# Antibody variants against a Varibaculum pyridoxamine 5'-phosphate oxidase family protein

The binder covers a helical stretch near the target's N-terminus and part of a loop near its C-terminus. The target is a pyridoxamine 5'-phosphate oxidase family protein from Varibaculum, and the binder is an antibody Fv with chains VH and VL. All structures and binding changes here are computed, with no measurement to confirm them.

Target sequence: MTIPVPLYRLPEAMACFNSASLITLPYGAHVKVHTVDPILEDGRLVIRNARDSALRNGAANPNVTLIWQSPYPHGWSLVVDGQAWANGPNLMIDYESGILHRPRYHNDGPQWVWQDGERPPQ

Starting design, the first lead: VH: QITLKESGPTLVKPTQTLTLTCTFSGFSMETDKMGLSWIRQPPGKALEWLASIYSDDIKYNNPSLKSRLTVTKDTSKNQVVLTMTNMDPVDTATYYCARLGNITEGRTGFDIWGQGTLVTVSS VL: DIQMTQSPSSLSTSVGDRVTITCRASQDISDGLAWYQQKPGKAPKLLIYAADKLYSGVASRFSGSGSGTDFTFTISSLQPEDVATYFCQQTLKLPLTFGQGTKLEIK

This is the structural model for those sequences.
């Protein structure tokens, strides 16, 4: 199950999730994963005060992915691909594409990105 | 029951500023994370998207009209306001308020529309 | 900007006939397409979203198909109440853009 998420709809999707995982691509090594809290500013995703390795990796290889996992069992995930660069201590990410994703066999999870009658966690 | 209703002047003179208000009920922009959009239709012509606004004040304007459009909201009154400057006879159209379907439920497209209001721009 | 081109611009056919309307996007929009019905003097009504998904409460004789740039809207058996203008809209990229419409009449 895949729902495309265009940039102008990204605020709606992000509001249903908590922290994200940032995936960066170091040269000659396993991917690096960081827990991050991106914000959307002026049409860009921003990770303030990113770790040095995230800044180095993003500068060297701008292809990055953000994943927000559902707080609910068998829930939906938000997956975003983008192009990264460093702006001082911050990692900037230009949006390329995004999806809401859940395997079809997880249909016993919440019907929507969040459970009926509940709000997304703050 | 979800409803949207446009209100404002029906006749505007060239160069004047148009102000339209969309009053909505049956959902909350803040709680439901919904946006509202303005769309117009000149007589006998295609629909044209003008602007959108979300509860967190994220705004999008059609680039072809960007400098002429201002969209604001007052969520305490359940209202969204469109301001369009320097009106011209070519801006004569029916103006609609519409809501995009909830993306987190897989619904895309404008699922709820107001009845529309015809705005005529003439001397 | 993504241009949406519909064909035909108008169509006259008989009750009970199958109606097919096409919509072409100038760029790949994946399944980001909606179909609307608009009767004279009325606001548009959403029929189909995400290219092929029927909106709640819409009659099952309406359907959509396609992906990428080429999309089709179908009425399996035309009813008298289906006289309207039908148009597509891409929902993927700003500015959101609409087809010019197809006027459907009964002969």
């Amino acid at each position: 199950m895949t729902i495309p998420v265009p940039l102008y709809r990204l605020p709606e999707a992000m509001a249903c999730f908590n922290s994200a995982s940032l995936i960066t691509l170091p040269y000659g090594a396993h991917v690096k994963v960081h827990t991050v809290d991106p914000i959307l500013e002026d049409g860009r995703l921003v990770i303030r005060n990113a770790r040095d390795s995230a800044l180095r990796n993003g500068a060297a290889n701008p292809n990055v992915t953000l994943i927000w996992q559902s707080p609910y069992p068998h829930g939906w995930s938000l997956v975003v691909d983008g192009q990264a660069w460093a702006n001082g201590p911050n990692l900037m990410i230009d949006y390329e594409s995004g999806i809401l994703h859940r395997p079809r066999y997880h249909n016993d999870g919440p019907q929507w990105v969040w459970q009926d009658g509940e709000r997304p966690p703050q | 029951q979800i409803t949207l209703k446009e209100s404002g002047p029906t006749l505007v003179k060239p160069t004047q500023t148009l102000t339209l208000t969309c009053t909505f009920s049956g959902f909350s922009m803040e709680t439901d994370k919904m946006g509202l959009s303005w769309i117009r239709q000149p007589p006998g012509k295609a629909l044209e998207w003008l602007a959108s606004i979300y509860s967190d004040d994220i705004k999008y304007n059609n680039p072809s009209l960007k400098s002429r459009l201002t969209v604001t909201k007052d969520t305490s009154k359940n209202q969204v306001v469109l301001t369009m400057t320097n009106m011209d006879p070519v801006d004569t159209a029916t103006y609609y308020c519409a809501r995009l379907g909830n993306i987190t439920e897989g619904r895309t497209g404008f699922d709820i529309w107001g009845q529309g209001t015809l705005v005529t721009v003439s001397s | 900007d993504i241009q949406m081109t519909q064909s035909p611009s108008s169509l006259s056919t008989s009750v009970g006939d199958r109606v097919t309307i096409t919509c072409r996007a100038s760029q790949d929009i994946s399944d980001g397409l909606a179909w609307y019905q608009q009767k004279p003097g009325k606001a548009p009504k959403l029929l189909i979203y995400a290219a092929d998904k029927l909106y709640s409460g819409v009659a099952s004789r309406f359907s959509g198909s396609g992906s990428g740039t080429d999309f089709t809207f179908t009425i399996s058996s035309l009813q008298p109440e289906d006289v309207a203008t039908y148009f597509c809209q891409q929902t993927l990229k700003l500015p959101l853009t609409f087809g010019q419409g197809t006027k459907l009449e009964i002969k």

Numbering runs sequentially along each chain.

## 1. VH T108Q

Q: Would T108Q in CDR-H3 leave the antibody binding any differently from the current lead?

A: Yes, far more weakly, by prediction. VH T108 only grazes target R9, and the glutamine variant cannot be placed reliably, so the contacts do not explain the loss. Threonine stays.

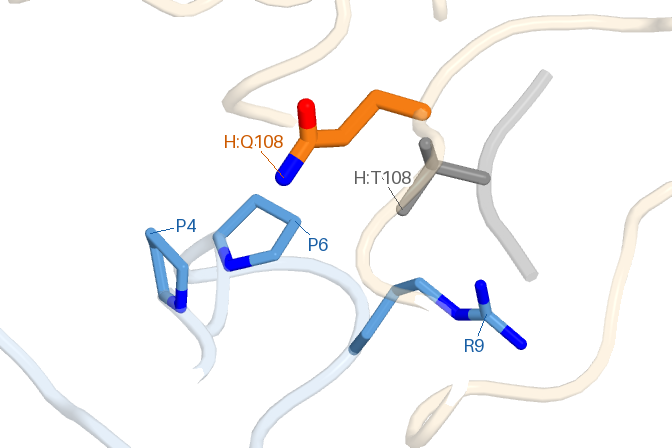
VH T108Q near target P4, P6 and R9, with the old side chain gray, the new one orange and target residues blue. Throughout, dashed lines are the polar contacts of just the one model drawn; the discussion ignores those that don't recur across predictions.

## 2. VH K33L

Q: Is binding better after K33L in CDR-H1, or not?

A: It is predicted to be worse. VH K33 rests against target A15, while the leucine variant's placement is uncertain. Lysine's reach or charge may matter beside this helix, and the lead keeps it.

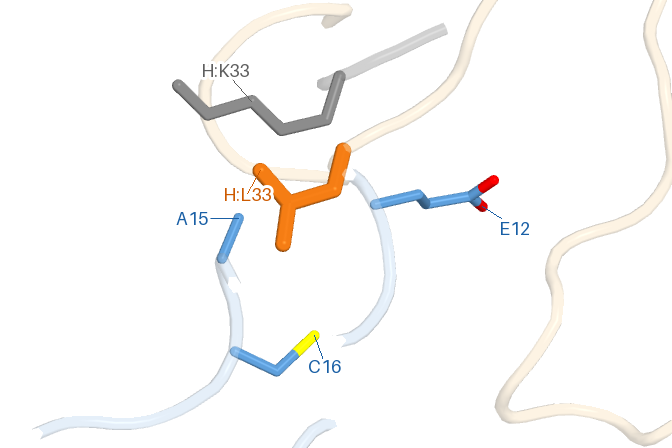
VH K33L beside target E12, A15 and C16.

## 3. VH L100Y/I103E

Q: Would L100Y/I103E in CDR-H3 likely compromise the antibody's hold?

A: Yes, the predicted hold is much weaker. VH L100 lies against target R9, and VH I103 against target R9 and E12. The variant has no dependable bound arrangement. Tyrosine may crowd the site, or glutamate may repel target E12, but this pair cannot separate the effects. Neither is kept.

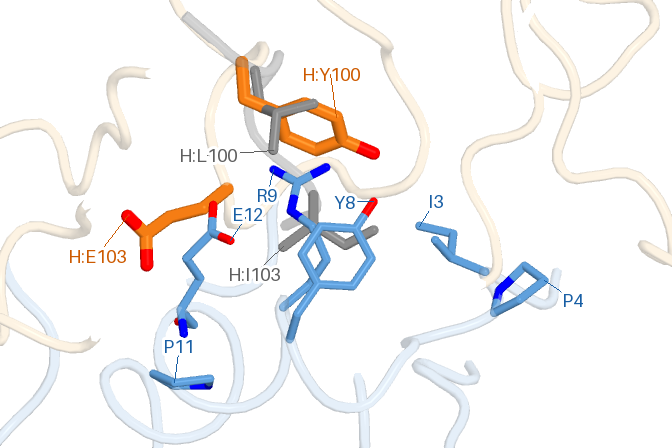
VH L100Y/I103E laid onto the earlier design's pose, with target Y8, R9, P11 and E12.

## 4. VL D31Y

Q: How would D31Y in CDR-L1 change the interaction with the target?

A: It likely wouldn't, as computed binding is about the same. Neither aspartate nor tyrosine makes a lasting target contact here, which may explain why trading a charge for a ring matters so little. The lead stands.

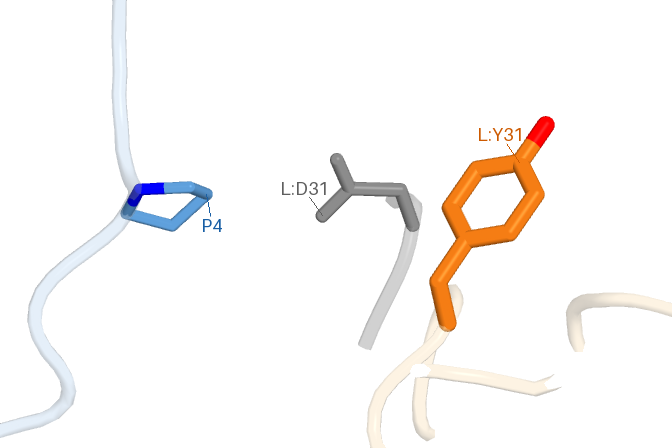
VL D31Y with target P4.

## 5. VH E105V

Q: How does E105V in CDR-H3 look for binding?

A: Poor; predicted binding deteriorates sharply. VH E105 lies against target W112, and the valine variant cannot be positioned with confidence. A short, branched side chain might miss the tryptophan or distort the antibody loop. Glutamate stays.

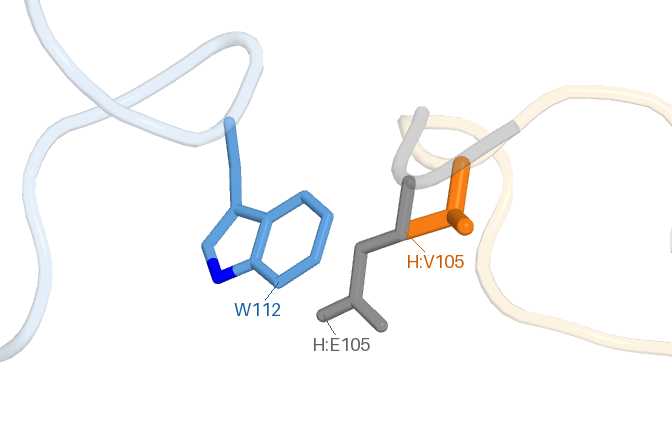
VH E105V laid onto the earlier design's pose, with target W112.

## 6. VH T104F

Q: Does the T104F variant hold on to the target more tightly?

A: Seemingly yes, with a large predicted gain. In CDR-H3, threonine touches target V113, whereas phenylalanine settles against target C16, W76 and L100. Its broad ring plausibly suits this nonpolar patch. VH Y54 and Y60 also gain contact with target P11, and VH I103 with target V5. This becomes the current lead.

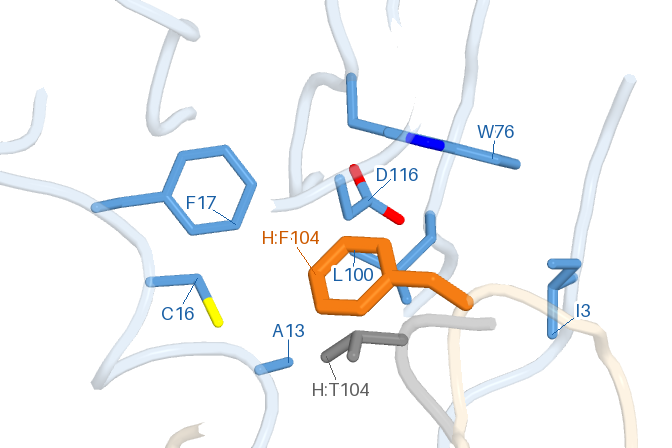
VH T104F among target residues including C16, W76 and L100.

## 7. VH L100Y/F104L

Q: Would L100Y/F104L leave the antibody binding any differently from the current lead?

A: Yes, it is expected to bind far more weakly. VH Y100 keeps leucine's contact with target R9 and adds packing and a hydrogen bond to target Y8. VH L104 still meets target C16, W76 and L100, while VH I103 loses target V5. The contacts do not readily explain so large a drop, and an added hydrogen bond guarantees nothing. Both mutations are dropped.

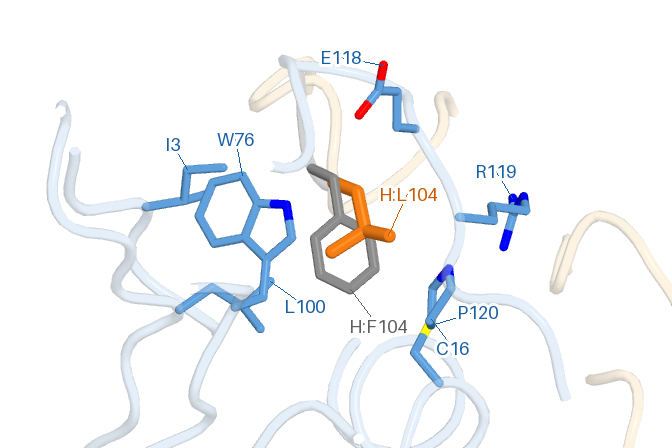
The VH F104L mutation of this pair, with target C16, W76 and L100.

## 8. VH K33G

Q: Is binding better after K33G, or not?

A: No, it is worse in the prediction. In the current lead, VH K33 leans on target A15 and C16; glycine only skims target P11, E12 and A15. Lost packing is a plausible cause, though the leucine result suggests that bulk alone is insufficient. Lysine stays.

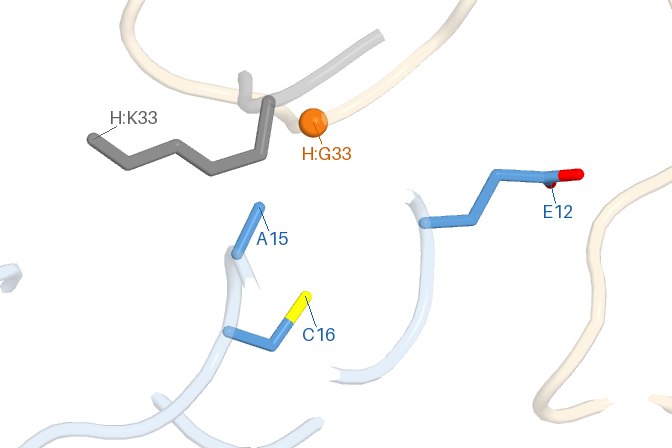
VH K33G beside target E12, A15 and C16.

## 9. VH G101S

Q: Would G101S in CDR-H3 likely compromise the antibody's hold?

A: Yes, severely, as modelled. Both residues make a backbone hydrogen bond to target R9. With serine, however, VH R107 loses its own backbone bond to that arginine, and VH I103 loses target V5. The loop may need glycine's small size or flexibility, and glycine is retained.

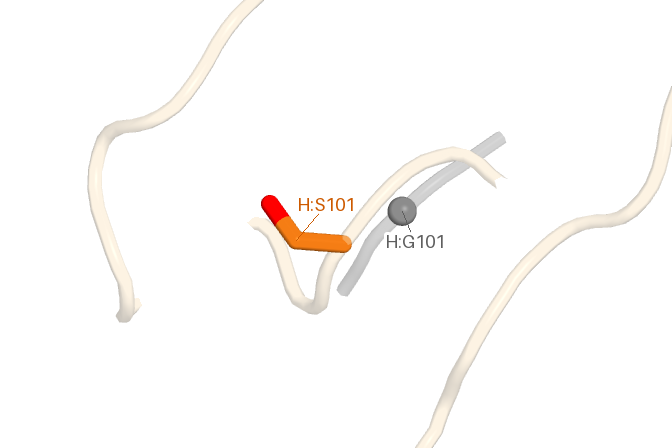
VH G101S, with no target residue close enough to be drawn.

## 10. VH F104L

Q: How would F104L alone change the interaction?

A: It is predicted to weaken it. Leucine keeps target C16 and L100 but loses W76, and VH I103 loses target V5. Leucine probably fills the patch less fully than phenylalanine, even when it reaches W76 as in variant 7. That variant's steeper drop suggests VH L100Y carries its own cost. Phenylalanine stays.

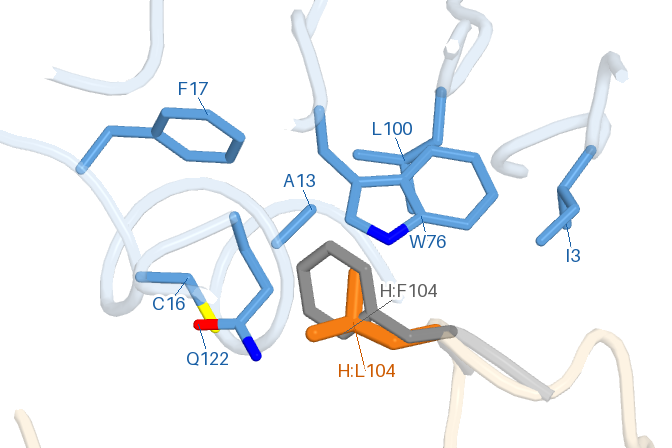
VH F104L among target residues including C16, W76 and L100.

## 11. VH G106R

Q: How does G106R in CDR-H3 look for binding?

A: Poor, with a large computed decline. Glycine just brushes target I3, while arginine presses on target M1 and I3, and the antibody shifts. VH Y60 gains a hydrogen bond to the target Y8 backbone as VH Y54 loses one. VH F104 gains target W112, but VH K33 loses target A15 and C16. Accommodating arginine seems to disturb the wider fit, and the lead is unchanged.

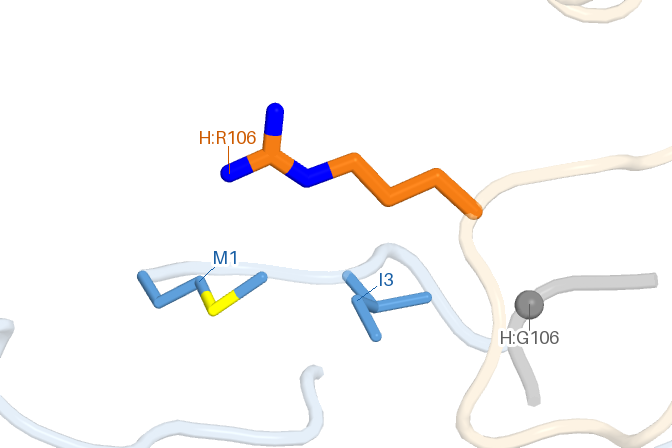
VH G106R with target M1 and I3.

## 12. VH D56N/R107I

Q: Does the D56N/R107I variant hold on more tightly?

A: Seemingly yes; predicted binding improves. In CDR-H2, VH D56 has no persistent contact, whereas asparagine, whose amide can donate a hydrogen bond, bonds to the target P11 backbone. In CDR-H3, VH I107 preserves the old residue's backbone bond to target R9 while removing a nearby positive charge. VH I103 also gains contact with target E12. Either mutation could be responsible, and both enter the current lead.

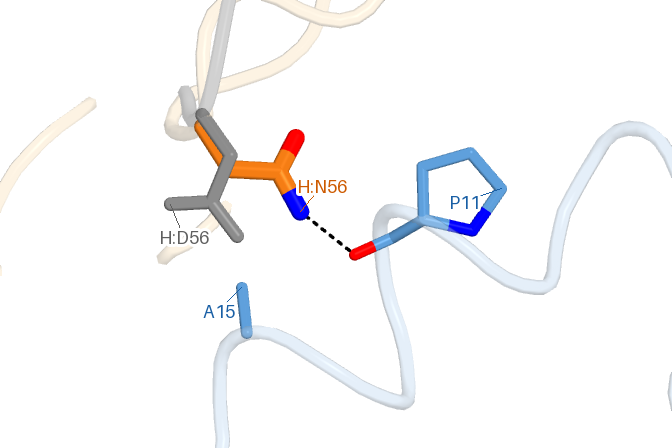
The VH D56N mutation of this pair, with target P11 and A15.

## 13. VH F104T

Q: Would F104T leave the antibody binding any differently from the current lead?

A: Yes, far more weakly in the model. Threonine retains target W76 but gives up C16 and L100, supporting the idea that this patch favors a large nonpolar side chain. Phenylalanine remains.

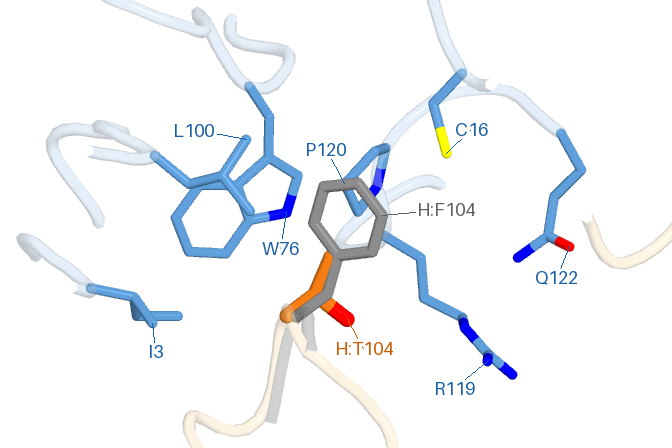
VH F104T among target residues including C16, W76 and L100.

## 14. VH T108H

Q: Is binding better after T108H, or not?

A: Better, yes, by prediction. Threonine only skims target Y8 and R9. Histidine lies against target P6 and R9 and hydrogen bonds to R9 and the P4 backbone. VH I103 trades target V5 for A13, and VH F104 gains target W112. Since glutamine fares badly here in an earlier background, ring shape may matter more than polarity alone. The mutation is kept.

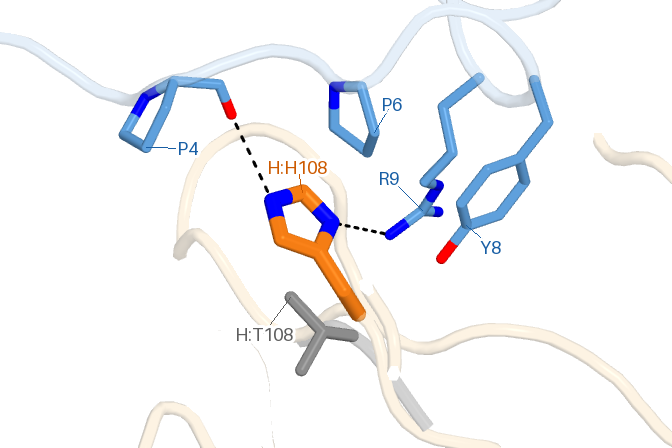
VH T108H with target P4, P6, Y8 and R9.

## What this target wants from a binder

The best design overall is variant 14, carrying VH D56N/T104F/R107I/T108H. Its interface is modelled with confidence, and its predicted binding is far better than the start's.

Final sequence: VH: QITLKESGPTLVKPTQTLTLTCTFSGFSMETDKMGLSWIRQPPGKALEWLASIYSNDIKYNNPSLKSRLTVTKDTSKNQVVLTMTNMDPVDTATYYCARLGNIFEGIHGFDIWGQGTLVTVSS VL: DIQMTQSPSSLSTSVGDRVTITCRASQDISDGLAWYQQKPGKAPKLLIYAADKLYSGVASRFSGSGSGTDFTFTISSLQPEDVATYFCQQTLKLPLTFGQGTKLEIK

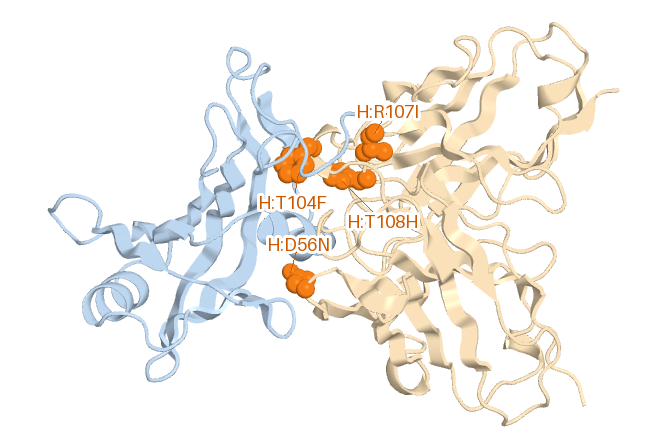
The whole final complex, with the target pale blue, the binder pale orange and side chains that differ from the start as orange spheres.

The predictions favor an interface built around target Y8 and R9. Aromatic and aliphatic side chains at VH Y60, VH L100, VL L94 and VL L96 surround Y8, while VH Y54 and VL T91 supply hydrogen bonds. Target R9 meets the backbones of VH G101 and I107 and the side chains of VH L100, I103 and H108.

The clearest preference is for phenylalanine at VH 104, against target C16, W76 and L100. The predictions also favor histidine's hydrogen-bonding ring at VH 108, the pairing of VH N56 with I107, and the long, charged side chains of VH K33 and E105. They argue against shrinking VH F104, replacing glycine with serine at VH 101 or arginine at VH 106, placing glutamine at VH 108 and, probably, enlarging VH L100 to tyrosine.